User: How can a small helical protein grip a site where charged arginines, exposed leucines and open loop backbone lie side by side? The target is the electron transfer subunit of dihydroorotate oxidase B from Peptoniphilaceae, or possibly one domain of it.

Target sequence: MRVLENKALGEDLFLLRLDGESTVVPGQFFMLRPNDRSRLLGRPLSVFSAIDGLSFLIKAVGEGTEGFRRLRPGDSIDVEGPYGNGFPPLEAPTLFIGGGTGIAPSFHLLESDAKKHLRVAIGLRAPNPALEALYAPYGDRVRFYIGDDIFRDLTVGDETIYTCGPAGMMQRAVEEAKGDVYVSLESRMGCGFGACLACTCKVKEHRERVCVEGPVFEGRSVCWK

Starting minibinder, 81 residues: MTEEELEKFAEKLIEKEVAKGVDPYELDDFQEYVLDKFDLQVYDYYKSEGYEMTMEFKKEQEKRILKVFHKVFNRIIGRVF

A model of the two together, with the target as the first chain:
């Protein structure tokens, strides 16, 4: 795929847009491999947007993700997928609770939400105007919570819960949920096709491969310890 | 490189980075940062040994690297999830 745009969002976040098209379910991911010859690993990244190409929200945390930040329009990148199962269809009132780069599926979900079932609650450590501006077209359906505990101000009703973010946030979202709850174990994604067994997590009495059986699981089935 | 050798590389690197301090609220970013360093170290080893870095070779080593890193990281951090 070719890079169409690479937009800095501050706080080491950037939005990478590629010229590829794919039928993709919100919560699915791709393996992105830079042309940087100093790396063995691809990076599993959830889709942020599937309109006008494929977009990925990336945080630069090391030299590998810095390689993605340096990409410019016209550069090529190897992309494999989609992988994973994705979130259930939006057929009832749903609240997405997210933080970190785990917020990426929320934007894709909003794009797919013709009947406006979805509200999105995003926790940020500090305000991020560029990131917030991306969500502005969705108005009151998206709310940002600044601080280190989104649940201080967020009240969970009886809607379906989707959550992706830090483990503590997801665990708390499962505890607060009164209806169905689904978690995406994005931080545990691996090779995309299940062969490496690196992405296993405990679900009920079994270990499941996050990249094949997930990354989305029924939230009460996940063992957080 | 054998799986045992990879484990020793991972253990040494992770212990070194943990010794610098880990913010429990930034653990996912820390994990990604250390994994990135491990990727570079293993890449540099294979390059110095003259391996051809084909996509097939990279994907095979990716499986081994991810398996070893997560096993050792979770053991040292004391995290099951």
């Amino acid at each position: 795929m070719r890079v169409l745009e690479n937009k800095a969002l501050g706080e080491d976040l950037f939005l990478l847009r590629l010229d590829g098209e794919s039928t993709v379910v919100p919560g699915q991911f791709f393996m992105l491999r830079p042309n940087d010859r100093s790396r063995l690993l691809g990076r599993p990244l959830s889709v942020f947007s599937a309109i006008d190409g494929l977009s990925f929200l990336i945080k630069a945390v090391g030299e590998g993700t810095e390689g993605f930040r340096r990409l410019r329009p016209g550069d090529s990148i190897d992309v494999e997928g989609p992988y994973g199962n994705g979130f259930p269809p939006l057929e009832a009132p749903t609240l997405f609770i997210g933080g970190g780069t785990g917020i990426a599926p929320s934007f894709h979900l909003l794009e797919s939400d013709a009947k406006k079932h979805l509200r999105v609650a995003i926790g940020l450590r500090a305000p991020n105007p560029a990131l917030e501006a991306l969500y502005a077209p969705y108005g009151d359906r998206v709310r940002f919570y600044i601080g280190d505990d989104i649940f201080r101000d967020l009240t969970v009703g009886d809607e379906t819960i989707y959550t992706c973010g830090p483990a503590g946030m997801m665990q708390r979202a499962v505890e607060e949920a009164k209806g169905d709850v689904y978690v995406s174990l994005e931080s545990r994604m691996g090779c995309g096709f299940g062969a490496c067994l690196a992405c296993t997590c405990k679900v009920k009495e079994h270990r499941e491969r996050v990249c094949v059986e997930g990354p989305v699981f029924e939230g009460r089935s996940v063992c957080w310890k | 490189m054998t799986e045992e050798e990879l484990e020793k590389f991972a253990e040494k690197l992770i212990e070194k980075e943990v010794a610098k301090g880990v913010d429990p609220y930034e653990l996912d970013d820390f994990q990604e940062y250390v994994l990135d360093k491990f990727d570079l170290q293993v890449y540099d080893y294979y390059k110095s040994e003259g391996y051809e870095m084909t996509m097939e070779f990279k994907k095979e080593q990716e499986k081994r690297i991810l398996k070893v890193f997560h096993k050792v990281f979770n053991r040292i951090i004391g995290r099951v999830f």

Expert: It has to cover greasy surface while compensating the polar groups it takes out of water. Every structure and outcome here reflects a computed view of the interface, not a measurement. Each mutant carries substitutions in the binder and is compared with the parent, the best design so far.

User: Is binding worse or better with E26D+D36T?

Expert: Far worse, by prediction. Binder D36, on helix 2, forms salt bridges with target R39 and R43 and hydrogen bonds to the backbone of target E63 and G64. Binder E26, in a loop, pairs with target R125. The mutant cannot be placed reliably. Losing the charge at position 36 is a plausible cause, though the shorter loop acid may contribute.

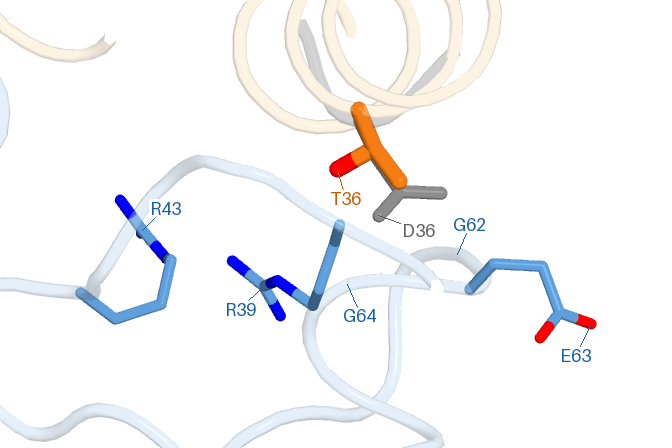
D36T is shown with the old side chain gray, the new one orange, and target R39, R43, G62, E63 and G64 blue. Dashes in these pictures mark polar contacts in a single prediction; the text goes by what most predictions agree on, which may be fewer bonds.

User: Is binding lost with D39Y+F81L?

Expert: Yes, predicted binding declines. Binder D39, on helix 2, hydrogen bonds to the backbone of target L40 and L41 and pairs with target R43. Tyrosine rests against those leucines without the polar bonds. At the binder's tail, leucine gives up the contacts F81 makes with target A167, L185 and W224.

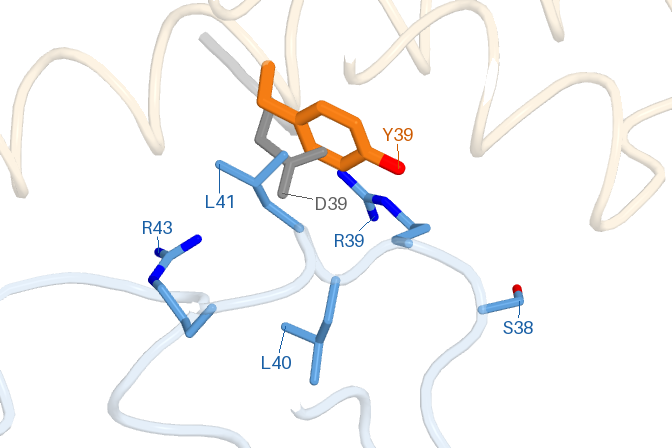
D39Y is shown with target S38, R39, L40, L41 and R43.

User: Rate E32F+E62H: helps, hurts, or neutral?

Expert: It hurts modelled binding. Binder E32, on helix 2, pairs with target R43, whereas phenylalanine only grazes target V61 and S187. On binder helix 3, histidine replaces the salt bridge from E62 to target R33 with a hydrogen bond. Both substitutions remove an acid facing an arginine, which may explain the decline.

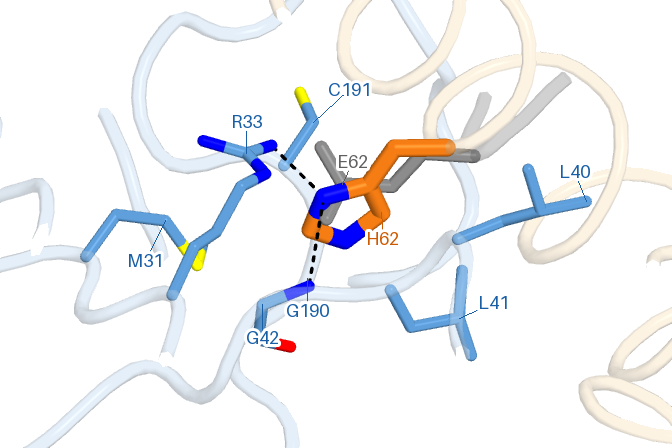
E62H is shown with target residues including M31, R33, L41 and G42.

User: Explain briefly how D29L+I65L changes binding.

Expert: It erodes predicted binding. Leucine at binder position 29 still touches target K59 but cannot keep the aspartate's salt bridge. Position 65 covers target L40 and L41 with either side chain. The link between binder D39 and target R43 also disappears, so weaker charge pairing may be responsible.

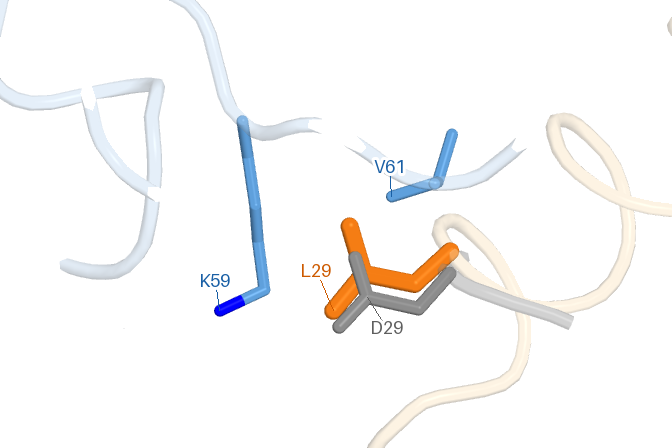
D29L is shown with target K59 and V61.

User: Is binding worse or better with L40F+V42I?

Expert: Better in the prediction, so this mutant becomes the parent. On binder helix 2, F40 lies against target S38 as well as R39, which leucine already reaches. Binder I42 keeps valine's contact with target L40 using a larger side chain. Fuller coverage of this loop may help, but neither substitution can be credited alone.

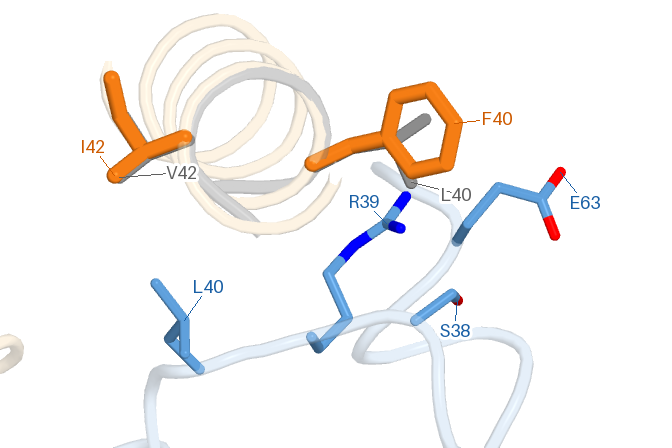
L40F+V42I is shown with target S38, R39, L40 and E63.

User: Is binding lost with I42F+F81I?

Expert: Yes, it is expected to weaken. Binder I42 sits against target L40, while phenylalanine only brushes it, suggesting that the ring fits poorly. Isoleucine at the tail loses the nonpolar contacts of binder F81 and its backbone hydrogen bond to target R188.

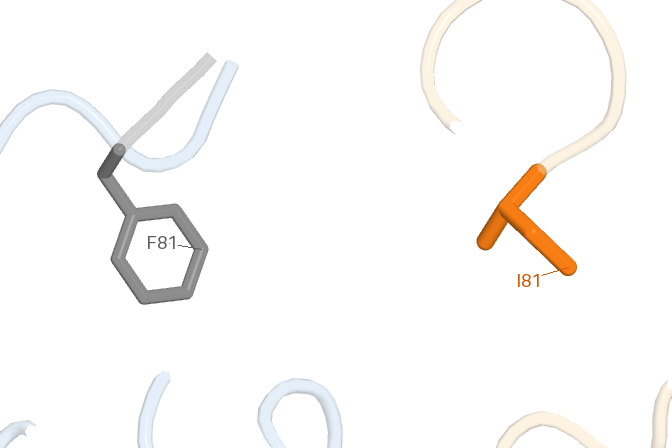
F81I is shown with the old binder laid onto the new pose and no target residue near enough to draw.

User: Does Y25N+H70F help, hurt, or make no difference?

Expert: It is about neutral in the prediction, and the parent stays. Binder loop position 25 only skims target R125 with either residue. Binder F70 settles more fully against target A198 than histidine does, and binder Q31 gains a hydrogen bond to the backbone of target S187, without evident net benefit.

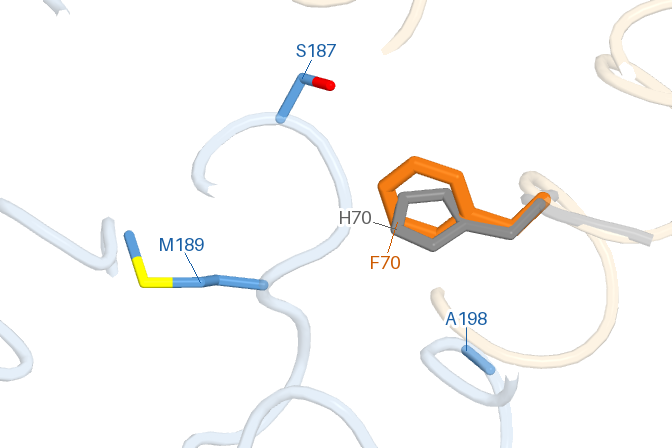
H70F is shown with target S187, M189 and A198.

User: What does D29P+D36V do to binding?

Expert: It sharply erodes predicted binding, leaving no trustworthy bound arrangement. The binder loses the acids that pair with target K59, R39 and R43. Valine's side chain cannot hydrogen bond to the target backbone, and proline may also disturb helix 2.

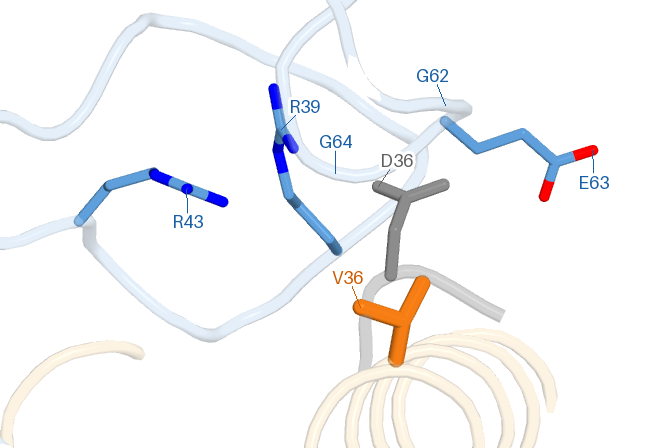
D36V is shown with target R39, R43, G62, E63 and G64.

User: Is binding worse or better with F40D+R79M?

Expert: Far worse, as modelled. Binder position 40 trades ring contact with target S38 and R39 for a salt bridge to that arginine, while position 79 loses a faint touch on target S187. Other polar bonds appear too, so the contacts do not readily explain the drop. Crowding another acid beside binder D36 and D39 may be costly.

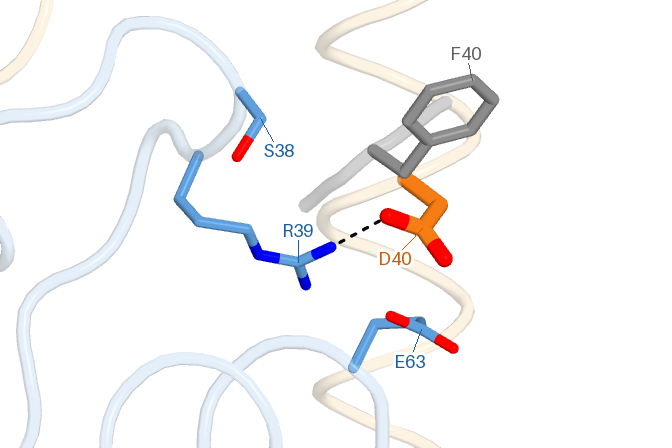
F40D is shown with target S38, R39 and E63.

User: Is binding lost with E32Q+D39N?

Expert: Yes, predicted binding falls steeply, and the binder's placement becomes uncertain. Both binder acids pair with target R43 in the parent. The amides keep similar shapes and can still hydrogen bond, which suggests that charge itself matters at one or both positions.

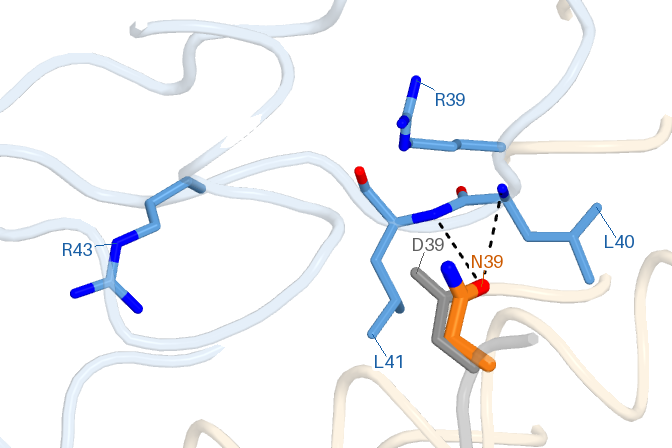
D39N is shown with target R39, L40, L41 and R43.

User: Rate F40G+F81Y: helps, hurts, or neutral?

Expert: It helps predicted binding, and this mutant becomes the parent, retaining I42. Binder G40 hardly reaches target S38 and R39, and binder Y81 makes no lasting contact, so packing does not explain the gain. The backbone of binder D36 does gain a hydrogen bond to target R39. Glycine may give that arginine room, but its effect is not separated from tyrosine's.

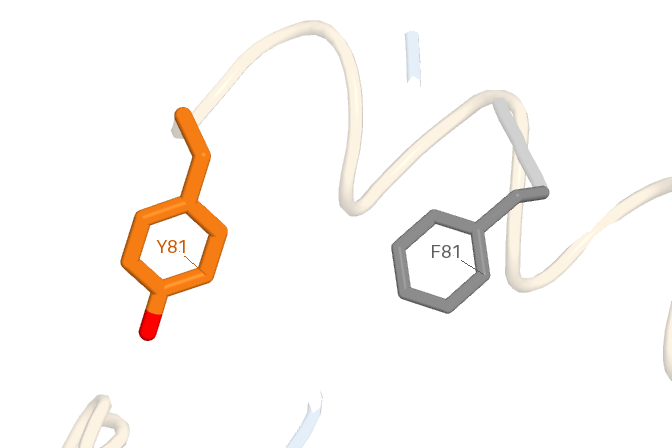
F81Y is shown with the old binder laid onto the new pose and no target residue near enough to draw.

User: Explain briefly how G40L+Y43L changes binding.

Expert: It greatly weakens computed binding. Binder Y43, on helix 2, lies along target R37 through L40 and hydrogen bonds to the R37 backbone. Leucine, shorter and without a hydroxyl, loses target R37 altogether. Binder L40 reaches target E63, but the backbone bond from binder D36 to target R39 disappears. Either loss could matter.

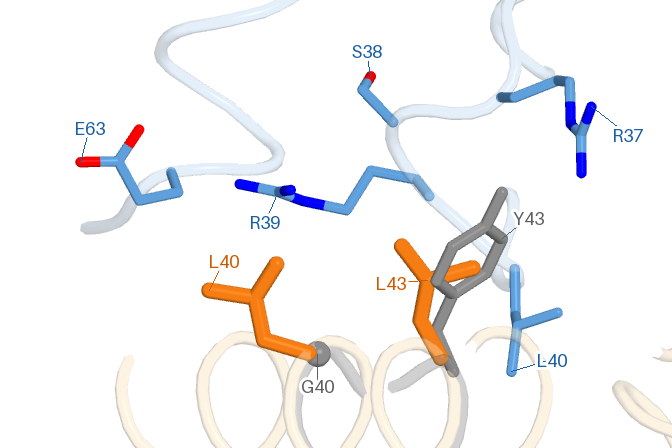
G40L+Y43L is shown with target R37, S38, R39, L40 and E63.

User: Is binding worse or better with E62Y+K63Y?

Expert: The prediction is far worse. Binder Y62 lies against target M31, L41 and G42, but lacks glutamate's salt bridge to target R33 and hydrogen bond to the G42 backbone. Binder Y63 loses lysine's contact with target F193 and A195. Aromatic bulk seems a poor replacement for these flexible, charged side chains.

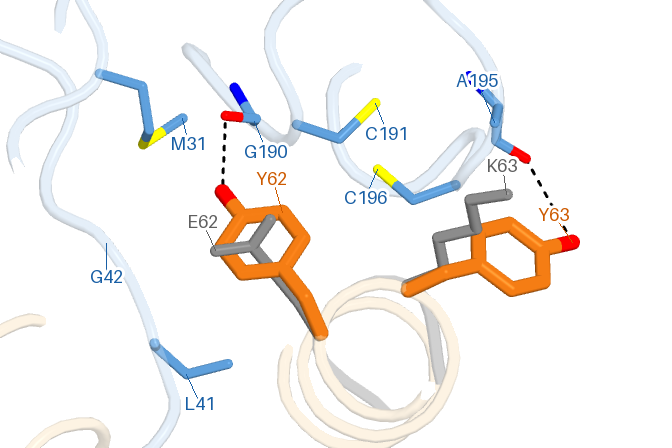
E62Y+K63Y is shown with target residues including M31, L41, G42 and A195.

User: Is binding lost with D39M+M55Y?

Expert: Yes, modelled binding drops a long way. Methionine at binder position 39 touches target L41 but keeps neither aspartate's hydrogen bonds nor its salt bridge. On helix 3, binder Y55 leaves target R33 for target L40 and D78. Binder D36, I42 and Y43 also lose contacts, suggesting that the disturbance spreads along helix 2.

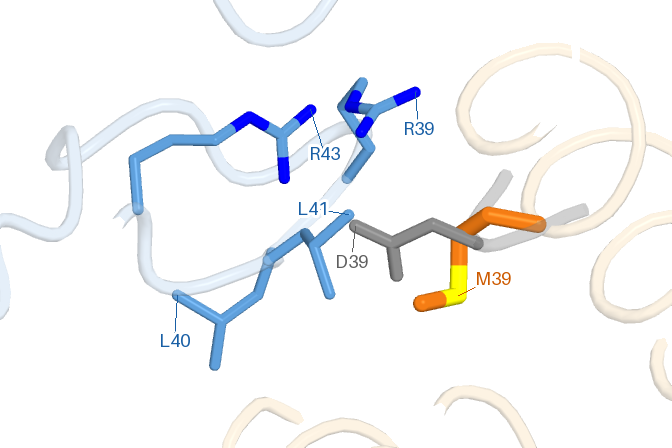
D39M is shown with target R39, L40, L41 and R43.

User: Does L35N+E62A help, hurt, or make no difference?

Expert: It hurts predicted binding badly. Binder L35 rests on target L41, which the polar asparagine scarcely meets. Alanine at binder position 62 still touches that leucine but loses the bonds to target R33 and G42. Both nonpolar cover and polar anchoring probably suffer.

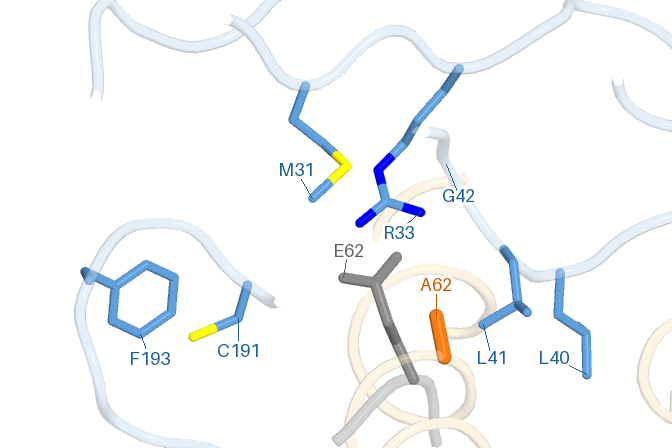
E62A is shown with target residues including M31, R33, L41 and G42.

User: What does V34L+K58I do to binding?

Expert: It lowers expected binding. Binder position 34 has no consistent target contact with either residue, and position 58 touches target L40 before and after. Binder K59 slips away from target R33, but the contacts offer little further explanation.

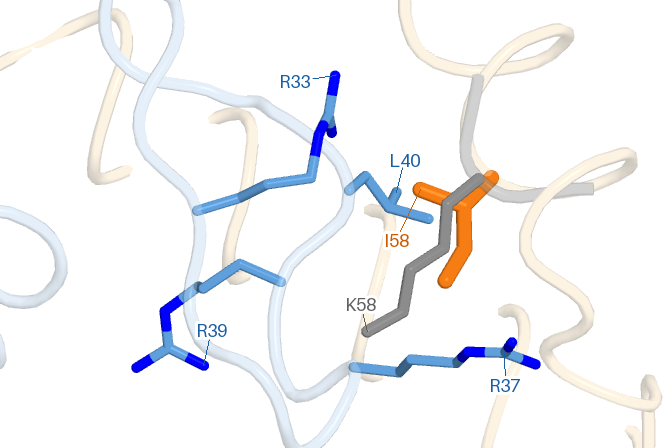
K58I is shown with target R33, R37, R39 and L40.

User: Is binding worse or better with G40T+M55H?

Expert: Far worse, by prediction. Binder T40 adds a hydrogen bond to target R39, but histidine loses methionine's contact with target R33, and binder K59 no longer rests on it either. Uncovering that arginine, or placing a branched side chain at binder position 40, may outweigh the new polar contacts.

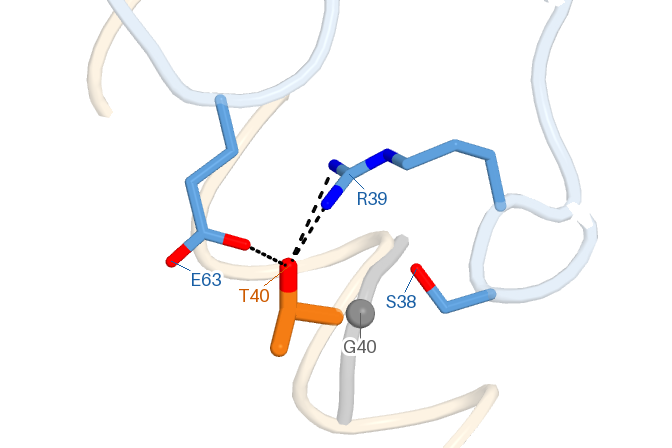
G40T is shown with target S38, R39 and E63.

User: Which design comes out best overall?

Expert: The one carrying L40G+V42I+F81Y relative to the start, reached through L40F+V42I and then F40G+F81Y. It is predicted to bind far better than the starting design, and its interface is modelled with confidence.

Final sequence: MTEEELEKFAEKLIEKEVAKGVDPYELDDFQEYVLDKFDGQIYDYYKSEGYEMTMEFKKEQEKRILKVFHKVFNRIIGRVY

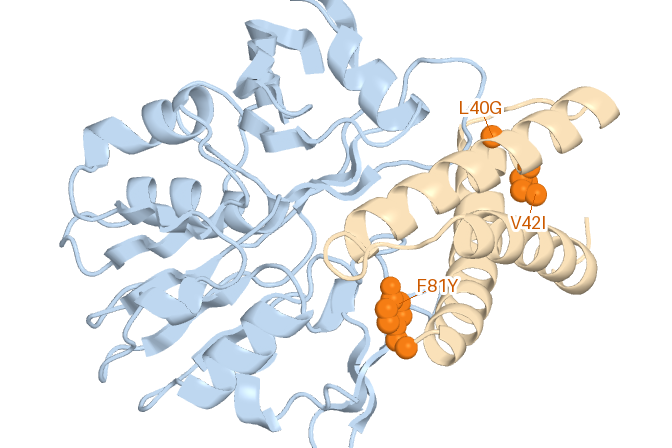
The final complex is shown with the target pale blue, the binder pale orange, and side chains that differ from the start as orange spheres.

User: What does this target want from a binder?

Expert: The predictions favor acids that meet both an arginine and exposed backbone. Binder D36 engages target R39, R43, E63 and G64; binder D39 engages target R43, L40 and L41; and binder E62 engages target R33 and G42. They also favor keeping the acids at binder positions 29 and 32.

Around these, they favor aliphatic side chains at binder L35, I42 and I65 over target L40 and L41. Binder Y43 supplies a ring and hydrogen bond along the target's R37 loop, binder M55 covers target R33, and binder K63 reaches target F193 and A195. Glycine at binder position 40 belongs to the best design, though phenylalanine also appears in an improved mutant, and contact from position 81 seems dispensable.

The predictions disfavor neutralizing the central acids, even with similar amides, and replacing binder residues 39, 42 or 62 with rings. Mutants with aspartate or threonine at position 40 also fare poorly despite new polar bonds. Because the substitutions come in pairs, each single-position preference remains an inference.